Q: The target is a transposase from Pseudomonadota, possibly a single domain of it: MHPGSRVSAVYLCRAPVDFRKQIDGLAALVEQELTMNPFADALYVFVNRQRTKMKILYWHRNGFCLWQKRLEQQRFAWPTADDAATLCLTLQELEWLLEGFDLWANKPHKTLNYQAVS

The starting minibinder is: DDDYVYVEIIPVFKLNKKEAKKIKNWEEYFSPIFKYLLKLFFKSSFALAKKKGKKAKIRIRIIVIAN

A model of the two together, with the target as the first chain:
């Protein structure tokens, strides 16, 4: 795993975010609302309320980088569960999310326990 | 629905002036994770457009802010 070996985690912020927040506001959100380290080797993933924009924040060397993807007339799928403030994704799951897959539709395969109960 | 899935990719780097002056090779600053994300954003945009039976119109702009 090449670039993924430098990134220890992908964290998705479940609550939609007001995208008037930019790098400093999103870094503060990670620290203050998510109680996580914005300087960690991690990607922090956000969506706006309309789910038409996704932002990815990460720290690299001596600065933050913020990536934005905007969809026209389409929405990113997003988890609706309210268990935790963040959801940890694999890099493959992040790729699927960016491709427009709904990772949370019908969640038929959550765990081995889920399969054993059926 | 139009003929295009419109995608905007805007990597924004925010550095202080001292750290920006220390960067000797900007290519290294845009290296593994940056290149990975760039590929991921392009690939995923084309995949999304294909799923919708559309073409992808992708704009990329790289912004560096030194404060």
């Amino acid at each position: 795993m090449h670039p993924g070996s430098r990134v220890s985690a992908v964290y998705l912020c479940r609550a939609p975010v007001d995208f008037r927040k930019q790098i400093d506001g999103l870094a503060a959100l990670v620290e203050q609302e998510l109680t996580m380290n914005p300087f960690a080797d991690a990607l922090y993933v956000f969506v706006n309320r309309q789910r038409t924009k996704m932002k990815i924040l990460y720290w690299h060397r001596n600065g933050f980088c913020l990536w934005q993807k905007r969809l026209e007339q389409q929405r990113f799928a997003w988890p609706t569960a309210d268990d935790a403030a963040t959801l940890c994704l694999t890099l493959q799951e992040l790729e699927w999310l960016l491709e427009g897959f709904d990772l949370w539709a019908n969640k038929p395969h959550k765990t081995l326990n889920y399969q054993a109960v059926s | 629905d139009d003929d295009y899935v419109y995608v905007e990719i805007i990597p924004v780097f925010k550095l202080n002036k001292k750290e920006a002056k220390k960067i000797k090779n900007w290519e290294e600053y845009f290296s593994p994770i940056f290149k990975y994300l760039l590929k991921l954003f392009f690939k995923s945009s084309f995949a999304l457009a294909k799923k919708k039976g559309k073409k992808a119109k992708i704009r990329i702009r790289i912004i560096v802010i030194a404060n």

A: All structures and outcomes here are computed predictions, not measurements.

Q: Is I23L in the binder likely to strengthen binding?

A: No, it is probably neutral. Position 23 lies in a binder loop, and neither isoleucine nor leucine keeps a steady contact with the target. The starting design stays.

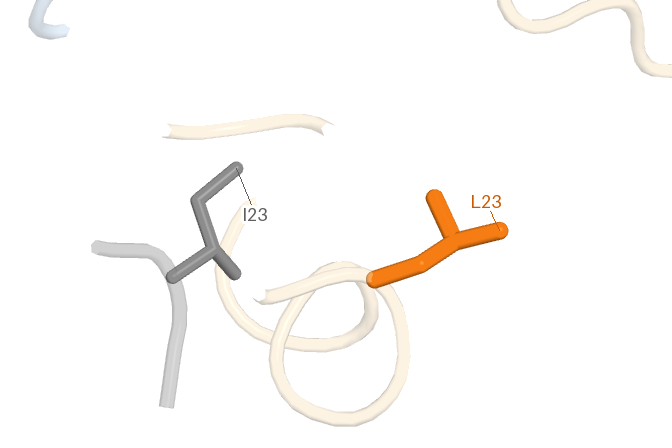
I23L, with no target residue near enough to draw; close-ups show old side chains in gray, new ones in orange and target residues in blue. Throughout, dashed lines are the polar contacts of just the one model drawn; the text counts only contacts that most of the models share.

Q: Would you expect E8K+P32F+F41I+K43E to loosen the binder's hold?

A: Yes, the predicted hold loosens, and the mutant is dropped. In the starting design, F41 on the binder's second helix rests against target I56, W67, K69 and L98, and binder K43 forms a salt bridge with target E95. Binder E8 and P32 only graze the target. The mutant has no reliable pose, but shrinking F41 and putting a negative charge opposite E95 are both plausible costs.

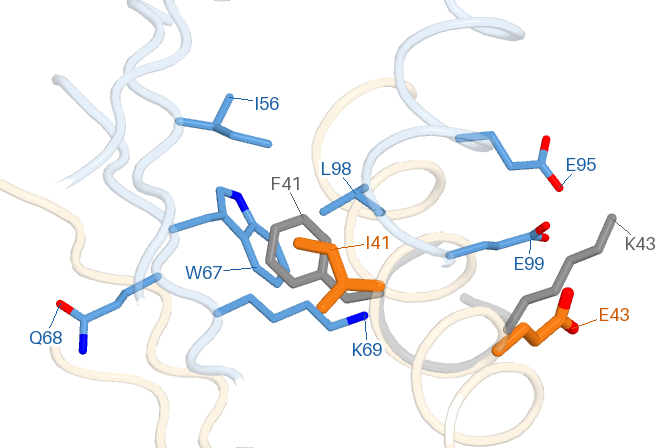
F41I+K43E, with target I56, W67, K69, E95 and L98.

Q: Judge V5N+S45Q: does binding drop?

A: Yes, it is predicted to drop, so the starting design remains. Binder V5, on the first strand, just brushes target Q74, while S45 on the second helix hydrogen-bonds to target K69. Glutamine may be too long to keep that bond, though with two swaps and an uncertain pose this is a guess.

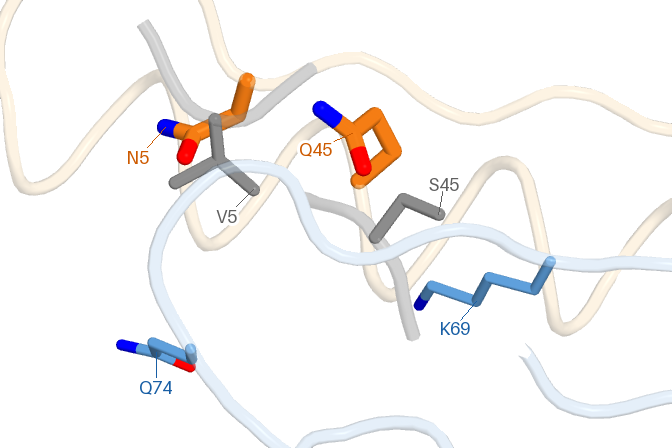
V5N+S45Q, with target K69 and Q74.

Q: Is E8D+V12I likely to strengthen binding?

A: Yes, likely, and it becomes the best design so far. Both swaps lie on the binder's first strand. Where E8 hardly touched the target, D8 makes a backbone hydrogen bond and a salt bridge with target R70, though it also nears the like-charged E72. Binder I12 keeps valine's backbone bond to target L66 and packs against that residue instead of target I23. Closer strand pairing may explain the gain.

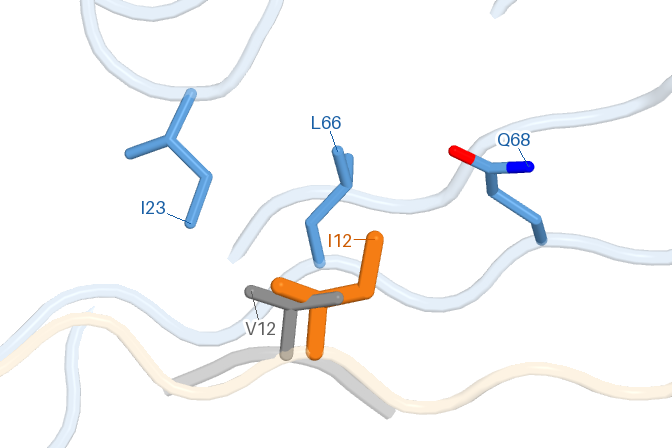
V12I, with target I23, L66 and Q68.

Q: Would you expect S44T to loosen the hold?

A: No, the modelled hold tightens, and T44 is kept. On the binder's second helix, S44 hydrogen-bonds to target K69 and lies against L98 and E99. Threonine does the same and also reaches target E95. Its extra methyl group probably improves the fit while the hydroxyl keeps its partner, outweighing a lost contact between binder L15 and target N62.

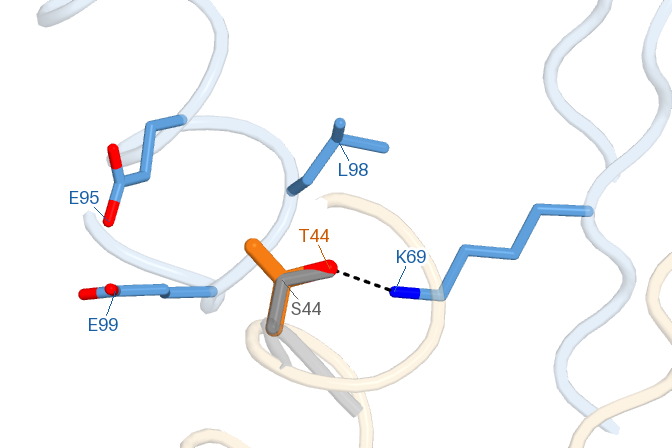
S44T, with target K69, E95, L98 and E99.

Q: Judge P11G+I33L+K51R: does binding drop?

A: No, predicted binding climbs, and all three swaps carry forward. Binder K51 only skimmed target E99 and F101, whereas arginine's broad, charged tip hydrogen-bonds to the E99 backbone and its side chain lies against F101. Binder L33 touches target V7 and Y58 as isoleucine did, and G11 gives up most of proline's contact with target W67. The backbones of binder Y4 and Y6 also gain bonds to target Q73. No single swap can be credited.

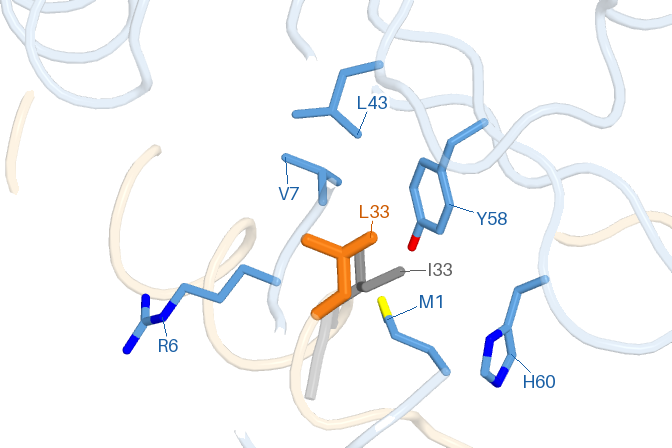
I33L, with target V7, L43, Y58 and H60.

Q: Is Y29Q+T44D likely to strengthen binding?

A: No, it probably weakens it greatly, and is discarded. Binder Y29 had leaned on target R61, and T44 had sat among target K69, E95, L98 and E99. No dependable pose emerges. Aspartate could pair with K69, but it would also bring negative charge beside two glutamates, and losing the tyrosine ring may add to the cost.

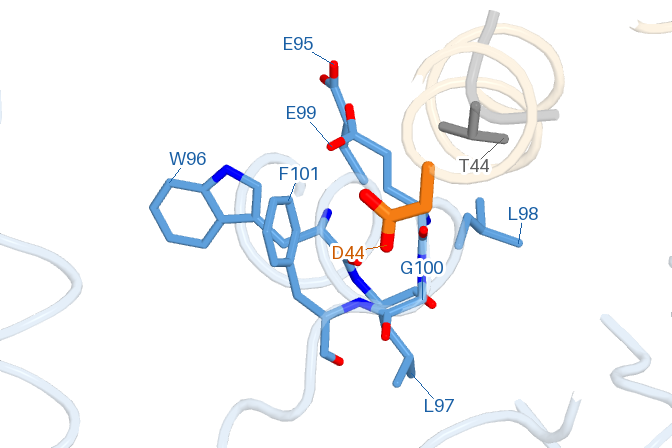
T44D laid onto the earlier pose, with target E95, L98, E99 and F101.

Q: Would you expect I10M+Y36F+F41S+T44K to loosen the hold?

A: Yes, a much looser hold is predicted, with no trustworthy pose, so none of these stays. Binder I10 had paired with target Q68 through its backbone, and Y36 had only brushed target L91. The likelier culprits are F41S, which removes a large hydrophobic group from beside target W67 and L98, and T44K, which puts a long, positive side chain near target K69.

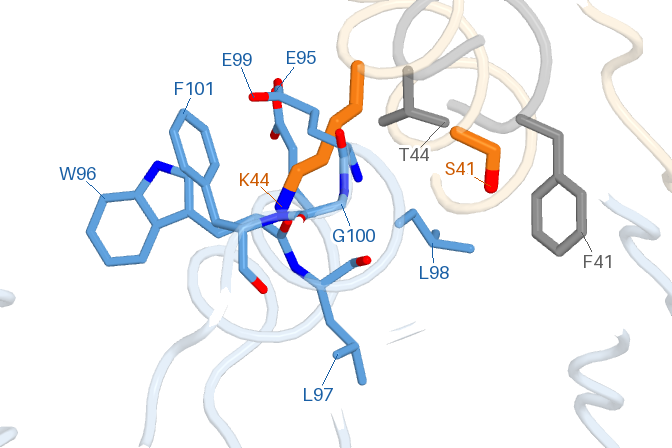
T44K+F41S laid onto the earlier pose, with target E95, L98, E99 and F101.

Q: Judge V5Q+F34L: does binding drop?

A: Yes, computed binding drops sharply, and the mutant is set aside. Binder position 5 remains marginal, and L34 still touches target W67 as phenylalanine did. However, binder Y4 and Y6 lose their backbone bonds to target Q73, and binder V7 leaves target L71. The start of the strand may be fraying, since glutamine favors strands less than valine does, but the swaps cannot be separated.

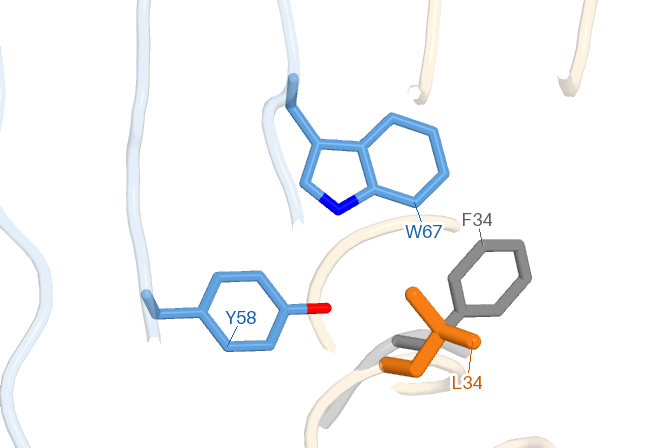
F34L, with target Y58 and W67.

Q: Is V7L+S31L+L38M+R51H likely to strengthen binding?

A: No, it probably weakens it severely, leaving the best design so far unchanged. Every swap alters a contact: binder V7 with target K69 and L71, S31 with H60, L38 with W67, and R51 with E99 and F101. Leucines could crowd the first two sites, and histidine lacks arginine's reach, but the pose is too uncertain to tell.

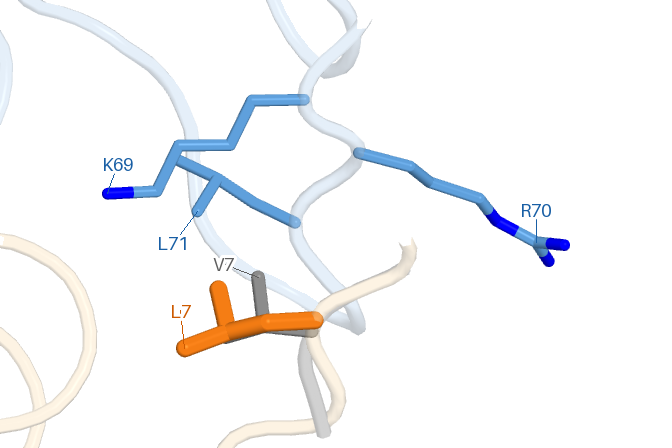
V7L, with target K69, R70 and L71.

Q: Would you expect F13I+L33I to loosen the hold?

A: No, it is expected to tighten, and both swaps are kept. Binder position 13 still touches target C65, and position 33, back to its original isoleucine, still touches target V7 and Y58. These unchanged contacts do not explain the gain, although isoleucine generally suits a strand position such as 13.

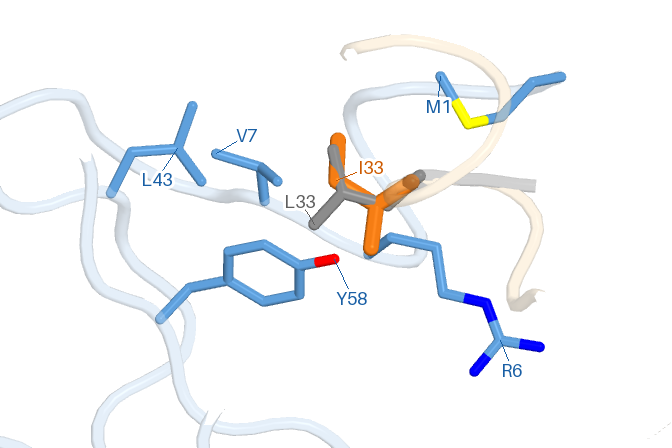
L33I, with target V7, L43 and Y58.

Q: Judge D8E: does binding drop?

A: No, it holds steady in the prediction, so D8 stays. Both residues pack against target R70 and bond to its backbone. The longer glutamate adds a salt bridge that aspartate lacks in the current design, with no clear benefit. Either acid seems acceptable here.

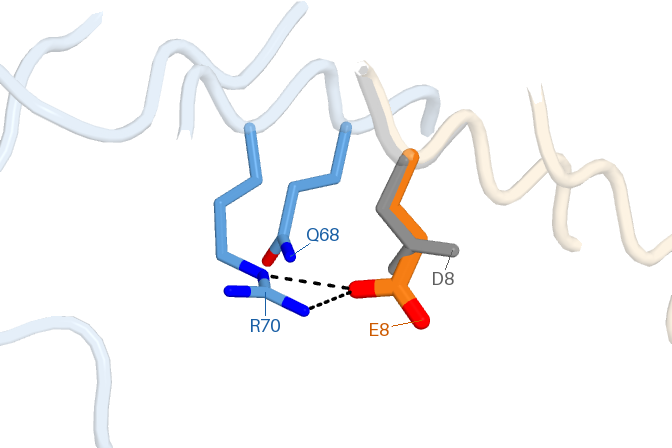
D8E, with target Q68 and R70.

Q: Is I13T+L15Y+F41E+A47V likely to strengthen binding?

A: No, it probably weakens it drastically, and is rejected. Binder I13, L15 and A47 had touched target C65, N62 and E99, respectively, and the mutant has no convincing pose. F41E is a natural suspect, because it puts a charge against hydrophobic target I56, W67 and L98, even if K69 could partly offset it.

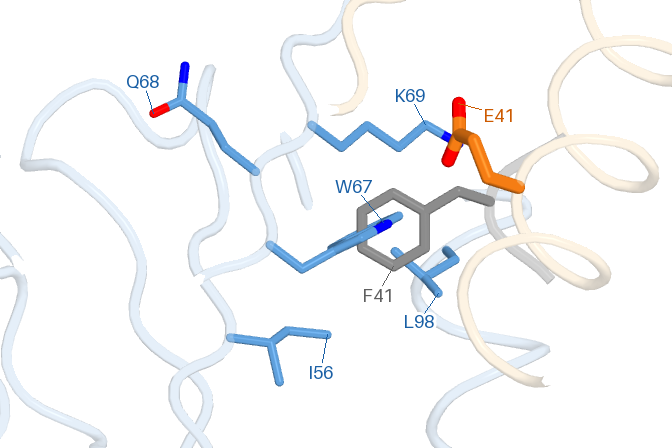
F41E, with target I56, W67, K69 and L98.

Q: Would you expect D8E+K14S+L15F+F41L to loosen the hold?

A: No, the predicted hold tightens, making this the best design so far. Binder L41 loses phenylalanine's contact with target I56 but keeps W67, K69 and L98, and its backbone now bonds to K69. An aromatic ring is apparently not essential there. Binder S14 keeps the backbone bond to target F64 while giving up lysine's salt bridge to D24 and contact with target I23. Binder F15 touches target N62 as leucine did, and E8 forms a salt bridge with target R70. D8E alone was neutral, so the gain probably involves the other swaps.

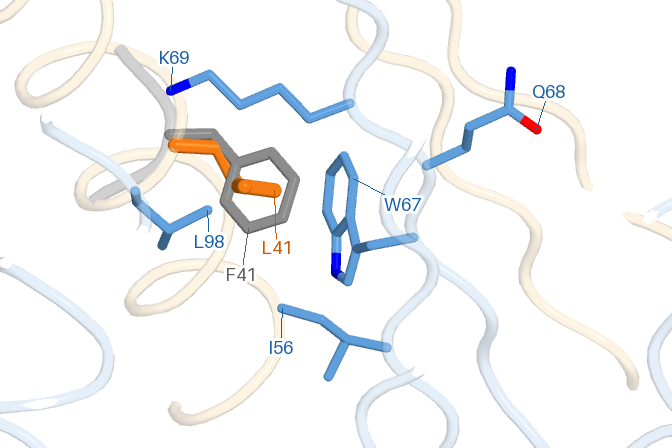
F41L, with target I56, W67, K69 and L98.

Q: Judge I10T+I12V: does binding drop?

A: No, modelled binding holds steady, and both isoleucines stay. Binder T10 and V12 preserve the backbone bonds to target Q68 and L66, although valine loses the packing against L66. Both are beta-branched, like isoleucine, which suggests that strand pairing matters more here than side-chain bulk.

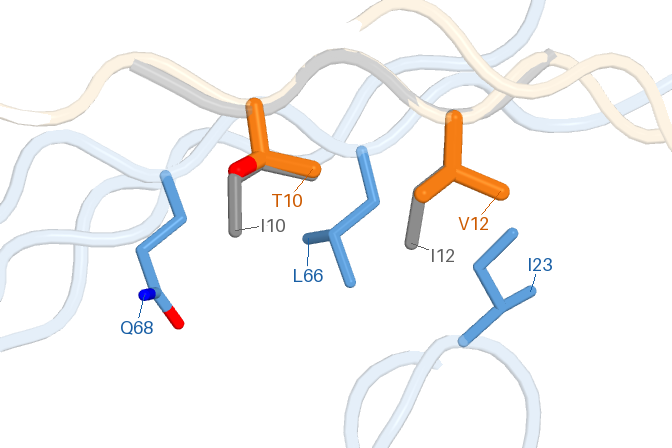
I12V+I10T, with target I23, L66 and Q68.

Q: Is Y6E+W26A+L38H likely to strengthen binding?

A: No, it is probably neutral, and is not adopted. Binder E6 keeps tyrosine's backbone bond to target E72 and gains one to Q73, perhaps offsetting the like charge it brings near E72. Binder H38 touches target W67 as leucine did, and neither residue at binder position 26 makes steady contact.

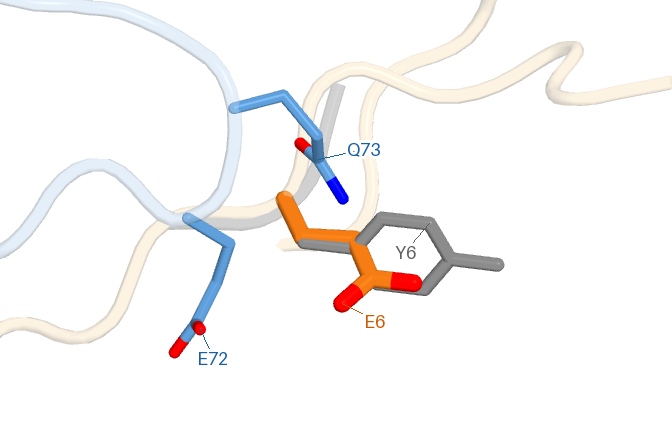
Y6E, with target E72 and Q73.

Q: Would you expect P32L+F34I+L37F+R51Y to loosen the hold?

A: No, it is predicted to tighten, and all four swaps, on the binder's second helix, are kept. Binder F37 retains leucine's contacts with target L43, Y58 and W67 and adds C65, while the smaller I34 largely withdraws from W67. Binder Y51 replaces arginine's bond to the target E99 backbone with its own hydrogen bond to E99, and packs against E99 and F101. Binder L32 only grazes the target, but removing proline may steady the helix. Better filling of the hydrophobic patch could contribute, though no swap is isolated.

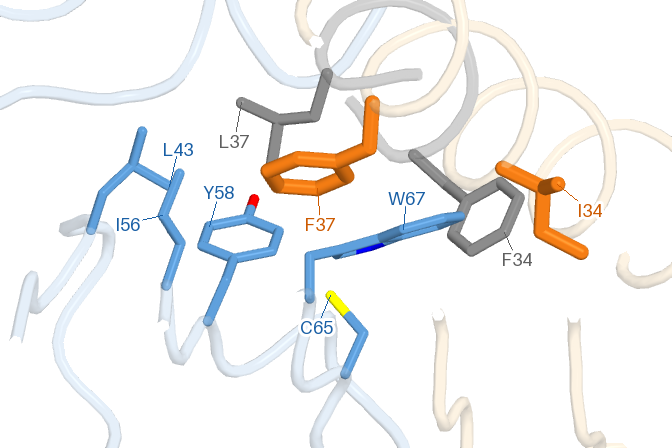
L37F+F34I, with target L43, Y58, C65 and W67.

Q: Which design is best overall?

A: That last mutant, which has a confidently modelled interface and is predicted to bind far better than the start: DDDYVYVEIIGIISFNKKEAKKIKNWEEYFSLIIKYFLKLLFKTSFALAKYKGKKAKIRIRIIVIAN

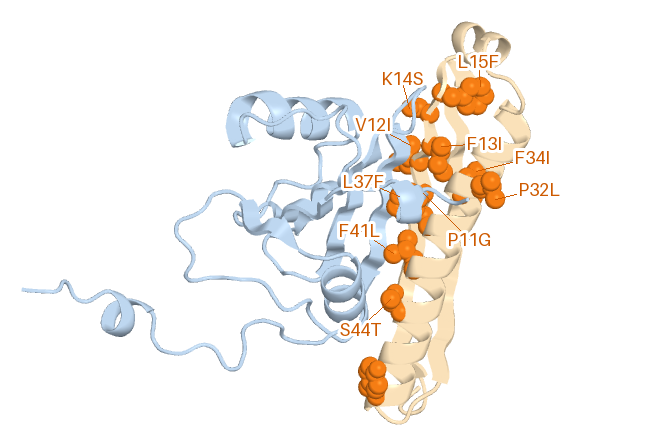
The final complex, with the target pale blue, the binder pale orange and side chains that differ from the start as orange spheres.

Q: What does this target want from a binder?

A: The predictions favor a strand paired along the target's exposed backbone, with binder positions 6, 8, 10, 12, 14 and 16 bonding to target E72, R70, Q68, L66, F64 and N62. Side chains there have some freedom: either acid suits position 8, and beta-branched residues suit 10 and 12.

They also favor a helix covering the hydrophobic patch around target Y58, W67 and L98, with phenylalanine or leucine at binder positions 37 and 41. Small hydroxyl-bearing residues at 44 and 45 bond to target K69, and threonine at 44 is the one improvement shown in isolation. Binder K43 pairs with target E95, while tyrosine or arginine at 51 reaches target E99 and F101.

The predictions argue against serine, glutamate or isoleucine at binder position 41, a charge at 44, an acid at 43, glutamine at 45, and polar replacements for binder V5. Each appeared only alongside other swaps, so these cautions are inferences.